Student: How does an antibody grip a sheet where lysines, an arginine and glutamates lie among tyrosines and aliphatic side chains? It has to cover greasy surface without leaving buried charges unpaired.

The target is a bacterial DUF3108 domain-containing protein: MKYCWTITMVLTLASTLVWAQAKDFGDEPLYDFVCGYYQVIGRLPDSDQLYSGKVEFKLSGNQLEVVRLIGKHRVKGIGRIETATPDKIKVLRVHFRSKDKDYEATYLIGSDLDNHGRLTGYVYLKGGGTKAPGLEALFIEQKGVEGIPRR

The starting Fv is: VH: EVQLVESGGGLVQPGGSLRLSCAASGFTFSSYDMNWVRQAPGKGLEWVSYIDKNGLNIYYADSVKGRFTISRDNAKNSLYLQMNSLRAEDTAVYYCARDQILREDYFLTGGMDYWGQGTLVTVSS VL: DIVMTQSPLSLPVTPGEPASISCRSSQSLLDSHGYSLLDWYLQKPGQSPQLLIYLASNRYSGVPDRFSGSGSGTDFTLKISRVEAEDVGVYYCMQTYDGQTFGQGTRLEIK

A model of the two together, with the target as the first chain:
Amino acid sequence: MKYCWTITMVLTLASTLVWAQAKDFGDEPLYDFVCGYYQVIGRLPDSDQLYSGKVEFKLSGNQLEVVRLIGKHRVKGIGRIETATPDKIKVLRVHFRSKDKDYEATYLIGSDLDNHGRLTGYVYLKGGGTKAPGLEALFIEQKGVEGIPRR
Amino acid sequence: EVQLVESGGGLVQPGGSLRLSCAASGFTFSSYDMNWVRQAPGKGLEWVSYIDKNGLNIYYADSVKGRFTISRDNAKNSLYLQMNSLRAEDTAVYYCARDQILREDYFLTGGMDYWGQGTLVTVSS
Amino acid sequence: DIVMTQSPLSLPVTPGEPASISCRSSQSLLDSHGYSLLDWYLQKPGQSPQLLIYLASNRYSGVPDRFSGSGSGTDFTLKISRVEAEDVGVYYCMQTYDGQTFGQGTRLEIK
Repeated sequence: MKYCWTITMVLTLASTLVWAQAKDFGDEPLYDFVCGYYQVIGRLPDSDQLYSGKVEFKLSGNQLEVVRLIGKHRVKGIGRIETATPDKIKVLRVHFRSKDKDYEATYLIGSDLDNHGRLTGYVYLKGGGTKAPGLEALFIEQKGVEGIPRR
Repeated sequence: EVQLVESGGGLVQPGGSLRLSCAASGFTFSSYDMNWVRQAPGKGLEWVSYIDKNGLNIYYADSVKGRFTISRDNAKNSLYLQMNSLRAEDTAVYYCARDQILREDYFLTGGMDYWGQGTLVTVSS
Repeated sequence: DIVMTQSPLSLPVTPGEPASISCRSSQSLLDSHGYSLLDWYLQKPGQSPQLLIYLASNRYSGVPDRFSGSGSGTDFTLKISRVEAEDVGVYYCMQTYDGQTFGQGTRLEIK
């Protein structure tokens, strides 16, 4: 996509001196910050049904791979850091499909008192029609350490 | 010693209802996720339903969804399966089974390490 | 939905000889950390199932070391190095990657 941008970076307005990936250089710290394993507590859209489980965000190329494990149900998704209008706040946008329904989750990116990731957000069915969005809170267990669970 | 004892099986007509119970002892029941698994006479194993330790996450096989309801009472160390709108194909031995806890792992499931002896449900006119 | 296919469905064995049972899934059971989410169970005649192997290759407590599990992703094998008379019964694989699905079973019997 931007294969020529390193060739033209010194002479064009298109990209950086090195190159532009799908995420810009300003988002790299946010991707680093959100990656890891989380415990999730949530409520489904248009429902009073609560759930809990685990979510992983893992950087893969220019976006996040997302794995959600709620009970025995495993779901894969894709996440990106995006700018939410109108407030121009950086958010984590996640898309996933579960039980033949497509969902979009938008998380505010925060931290706890120990500077660990904490995400809170809303979950919508894609295609509109959601009256009461789902809610999720994600609490990081351990950032960036593969195969070493904390429990 | 870990024990799981199912009860409540019997003969019921199609369209009827039956409630199975599983009494747990010898372990901290409230720490374990639980399952129902069934086996039609002369056939293989079929997973039926799952409930997590807090009763928050519940999952059903498509063949029973909408007809069966799993529940648990951690104060009574008991697991339940309410079966409604029973069909001939629901005839089976029903087992309750405990999930193994893999304490060092965060996305792992450890299989069902203890099973009851089963209770027979026969749906026949 | 993940389909689990076992072969053979019937396995006559002479005592003292090895046995091998295959299990294949319709999609990869490999999680993001390299674990294959597959278990093996044995149901002896007239008994409840018992766990033999979890996570493709880990023997459950008390299972004799003549049982071993191997494979990754979609193709898995249970091996018994020397079959004993007490090993007769039906062997099931089960995926735990998404939901839980048993294979059809492999009946091991003494010739």

Tutor: Every structure and outcome here is a computed view of the interface, not a laboratory measurement. HC and LC mark the binder's heavy and light chains, each numbered sequentially; unmarked residues are the target's.

Student: HC Asp99 forms a salt bridge with Lys72, and LC Asp31 grazes Arg74. Does HC Asp99Gln + LC Asp31Gln enhance predicted affinity over the start?

Tutor: No, it is diminished, so the start remains the running best. HC Gln99 hydrogen-bonds to Lys72, and LC Gln31 stays peripheral. Losing the charge pair may be the cost, though the substitutions are not separated.

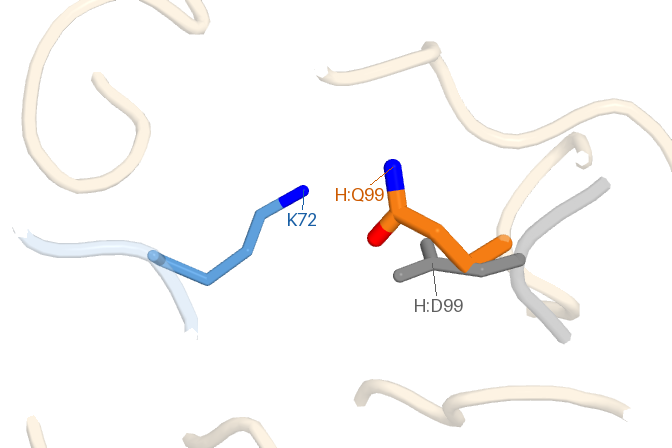
HC Asp99Gln beside Lys72, with the old side chain gray, the new one orange and target residues blue. Throughout, dashed lines are the polar contacts of just the one model drawn; a bond that most other predictions lack is treated as absent in the text.

Student: HC Tyr106 only brushes Lys54 and Glu146, as LC Leu37 does Arg74. Is HC Tyr106Phe + LC Leu37Phe a predicted upgrade for binding?

Tutor: Yes, it's an upgrade, and both carry forward. HC Phe106 lies against Gly147, Ile148 and Pro149, and LC Phe37 against Arg74. The added packing seems to outweigh lost light-chain hydrogen bonds to Glu56 and Lys76.

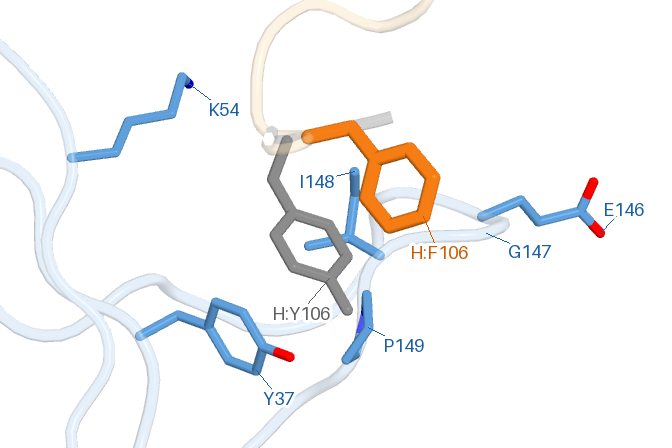
HC Tyr106Phe with Lys54, Glu146, Gly147, Ile148 and Pro149.

Student: Briefly: HC Phe106Leu, replacing the ring on that Gly147 loop, and modelled binding?

Tutor: Impairs it. Leucine leaves the loop for Tyr37, and HC Phe107 loses its backbone hydrogen bond to Arg74. The smaller side chain probably cannot cover the same surface.

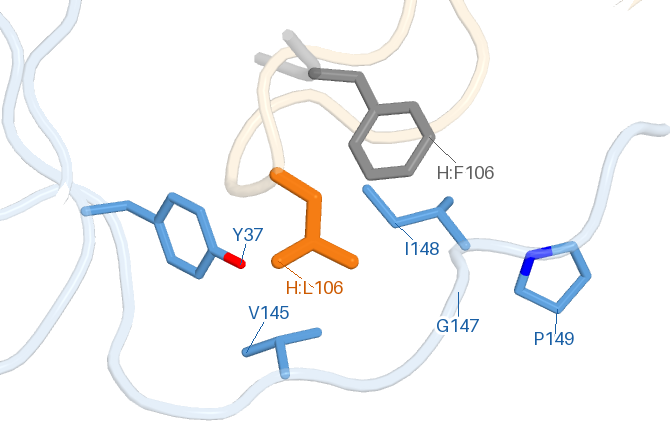
HC Phe106Leu with Tyr37, Gly147, Ile148 and Pro149.

Student: HC Asp105 touches Ile148 and sits near Glu141. Does the HC Asp105His mutant show enhanced predicted affinity over the running best?

Tutor: Yes, enhanced, and it is kept. Histidine packs against Tyr37 and hydrogen-bonds to it, while HC Phe106 gains Tyr37, Tyr38 and Gln39. Relief of the repulsion between acids likely adds to the better fit.

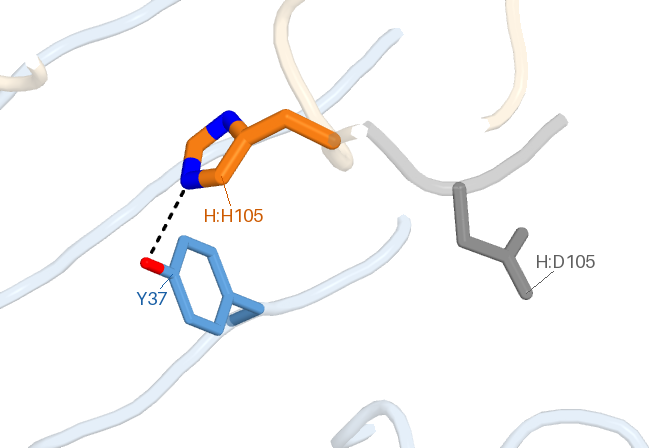
HC Asp105His beside Tyr37, with the old binder laid onto the new pose.

Student: HC Tyr59 hydrogen-bonds to the Ile70 backbone and touches Gly71 and His73. HC Phe107 covers Tyr37, Lys54, Val55, Glu56, Val67 and Leu69. Is HC Tyr59Phe + HC Phe107Met a computed upgrade?

Tutor: Yes, and it becomes the running best. HC Phe59 rests on Ile70 and His73 without the hydrogen bond. Methionine keeps the old ring's partners except Leu69, and LC His33 now packs against Glu56. A flexible chain may suit this patch, but the pair alone cannot establish that.

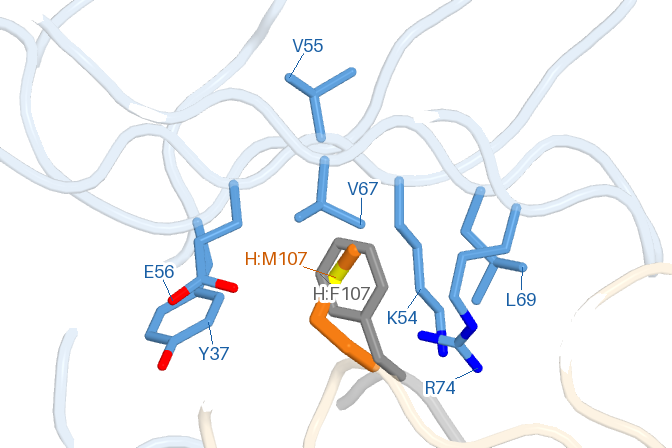
HC Phe107Met among Tyr37, Lys54, Val55, Glu56, Val67 and Leu69.

Student: What does HC Met107Phe alone, restoring the ring on that patch, do to predicted binding?

Tutor: Impairs it. The Leu69 contact returns, but HC His105 loses its hydrogen bond to Tyr37, and LC His33 its packing on Glu56. This isolates methionine's advantage, probably that it accommodates its neighbours.

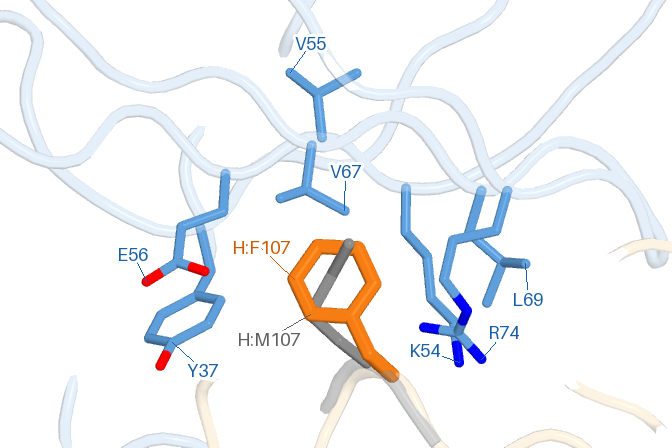
HC Met107Phe among Tyr37, Lys54, Glu56, Val67 and Leu69.

Student: HC Arg103 lies against Glu146 in a salt bridge. Does HC Arg103Tyr enhance expected affinity?

Tutor: No, it is greatly diminished. The mutant cannot be placed reliably, so its contacts are unknown. Losing the positive charge is a plausible cause.

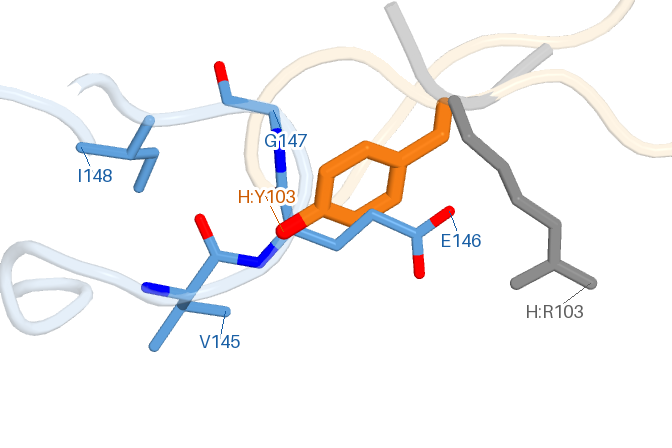
HC Arg103Tyr near Glu146, with the mutant laid onto the earlier design's pose.

Student: HC Leu56 rests on Leu50, Tyr51 and Ser52. Is HC Leu56Ile a modelled upgrade?

Tutor: No, it's a sideways move, and leucine stays. Isoleucine keeps only Tyr51, suggesting the other contacts contribute little.

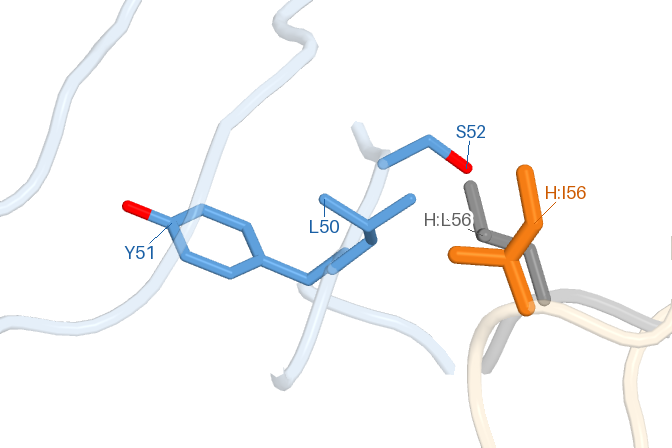
HC Leu56Ile beside Leu50, Tyr51 and Ser52.

Student: HC Asp52 skims Ser52, and HC Leu108 skims Leu69 and Arg74. Briefly: HC Asp52Leu + HC Leu108Ser and predicted binding?

Tutor: Impairs it. Both new residues remain marginal, while neighbouring contacts around Ser52 and Gly71 reshuffle. The contacts do not clearly explain the decline.

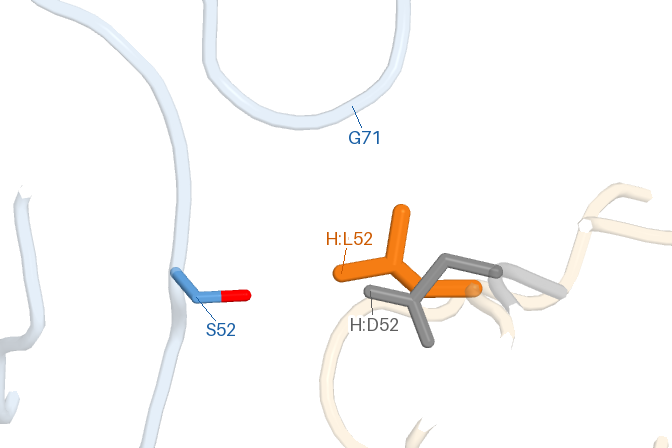
HC Asp52Leu near the target's Ser52 and Gly71.

Student: HC Phe106 now nestles among Tyr37, Tyr38, Gln39, Lys54, Glu141 and Ile148. Does HC Phe106Asp enhance computed affinity?

Tutor: No, it is diminished. The pose shifts, and aspartate retains only a backbone hydrogen bond to Lys54. It likely both underfills the site and brings an unwelcome charge toward Glu141.

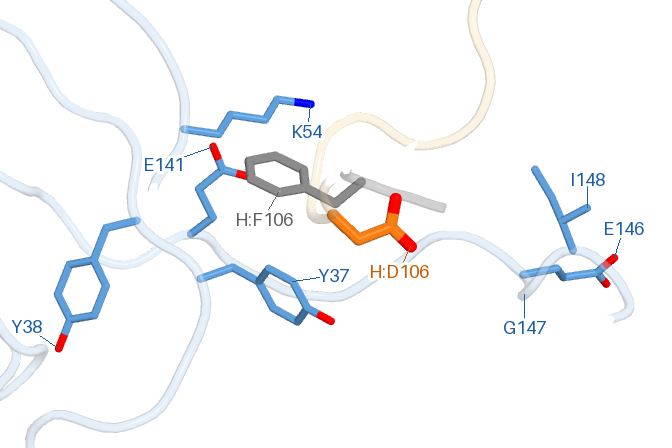
HC Phe106Asp with Tyr37, Tyr38, Lys54, Glu141 and Ile148.

Student: In the same niche, is HC Phe106Tyr a predicted upgrade?

Tutor: No, it's a sideways move, so phenylalanine stays. Tyrosine keeps most of the packing and adds hydrogen bonds to Glu141 and the Tyr38 backbone, which may just repay stripping water from its hydroxyl. The tie also cautions against crediting the earlier paired gain to HC Tyr106Phe.

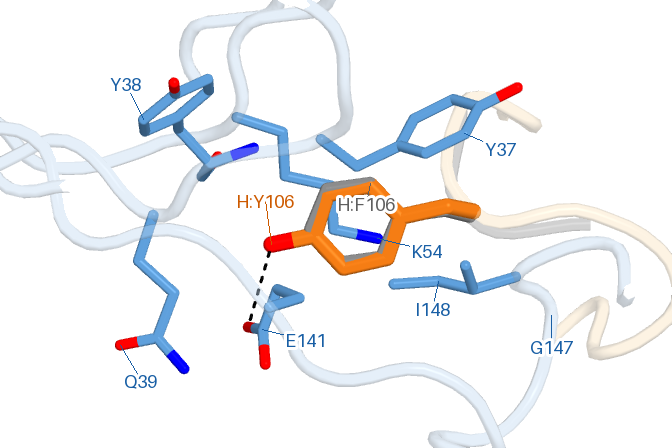
HC Phe106Tyr with Tyr37, Tyr38, Gln39, Glu141 and Ile148.

Student: HC Asn57 hydrogen-bonds to the Ser52 backbone and touches Gly71; LC His33 hydrogen-bonds to Tyr37 and Glu56. Briefly: HC Asn57Tyr + LC His33Lys and modelled binding?

Tutor: Impairs it severely. Tyrosine lies on Ile70 and Gly71, lysine hardly reaches Tyr37, and HC Leu56 loses its packing. The vanished hydrogen bonds probably matter, but either substitution could be responsible.

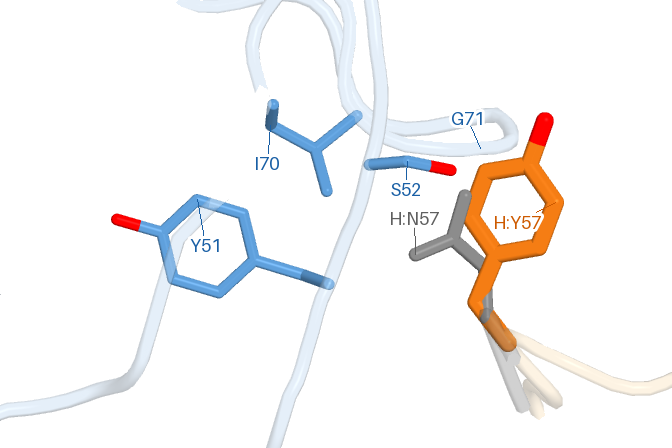
HC Asn57Tyr with Tyr51, Ser52, Ile70 and Gly71.

Student: HC Leu56 covers Leu50 through Ser52, and HC Met107 the patch around Val55. Does HC Leu56Met + HC Met107Glu enhance predicted affinity?

Tutor: No, it is sharply diminished. HC Met56 keeps leucine's contacts, but glutamate merely grazes Lys54, the pose shifts, and HC His105 leaves Tyr37. The cost of burying a carboxylate is the likelier culprit, though it is not isolated.

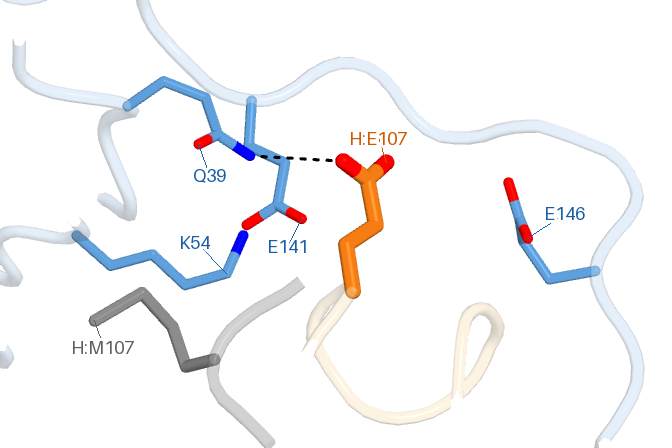
HC Met107Glu with Gln39, Lys54, Glu141 and Glu146, the old binder laid onto the new pose.

Student: HC Phe59 contacts Ile70 and His73, while LC Tyr97 holds Arg74 through packing and a backbone hydrogen bond. Is HC Phe59Leu + LC Tyr97Phe an expected upgrade?

Tutor: No, it's a sideways move, and neither is kept. Leucine finds Lys72 instead, and LC Phe97 preserves both interactions with Arg74, so the hydroxyl seems dispensable.

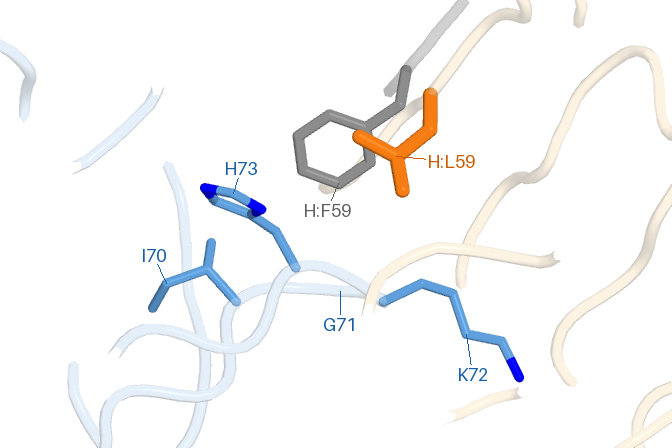
HC Phe59Leu beside Ile70, Gly71, Lys72 and His73.

Student: Briefly: HC Arg103Leu, replacing the partner of Glu146, and predicted binding?

Tutor: Impairs it greatly, with no dependable pose emerging. Aromatic and aliphatic replacements fare alike, which points to the salt bridge.

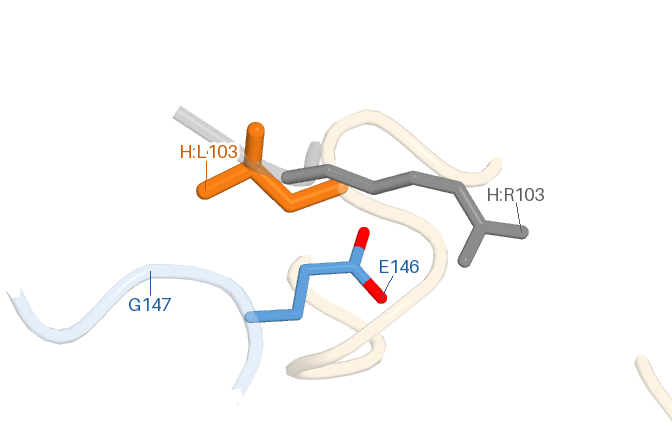
HC Arg103Leu near Glu146 and Gly147, with the mutant laid onto the earlier design's pose.

Student: Which design comes out best overall?

Tutor: The one carrying HC Tyr59Phe + HC Asp105His + HC Tyr106Phe + HC Phe107Met + LC Leu37Phe. It is predicted to bind far better than the start, with a confidently modelled interface.

Its sequence is: VH: EVQLVESGGGLVQPGGSLRLSCAASGFTFSSYDMNWVRQAPGKGLEWVSYIDKNGLNIFYADSVKGRFTISRDNAKNSLYLQMNSLRAEDTAVYYCARDQILREHFMLTGGMDYWGQGTLVTVSS VL: DIVMTQSPLSLPVTPGEPASISCRSSQSLLDSHGYSFLDWYLQKPGQSPQLLIYLASNRYSGVPDRFSGSGSGTDFTLKISRVEAEDVGVYYCMQTYDGQTFGQGTRLEIK

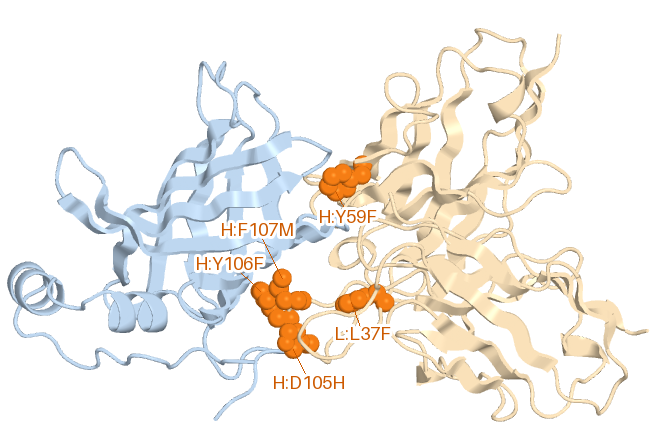
The final complex, with the target pale blue, the binder pale orange and side chains that differ from the start as orange spheres.

Student: What does this target want from a binder?

Tutor: The predictions favor a third heavy-chain loop that pairs charges and fills the surface between them. That means HC Arg103 for Glu146, probably HC Asp99 for Lys72, HC His105 against Tyr37, phenylalanine or tyrosine at HC 106, and flexible, nonpolar methionine at HC 107.

Around that core, they favor keeping the hydrogen bonds of HC Asn57 and LC His33, and perhaps LC Phe37 against Arg74, though that evidence comes from paired substitutions. HC 56, HC 59 and LC 97 tolerate some hydrophobic exchange. They disfavor acids at HC 105, HC 106 and probably HC 107, a smaller side chain at HC 106, and uncharged replacements for HC Arg103.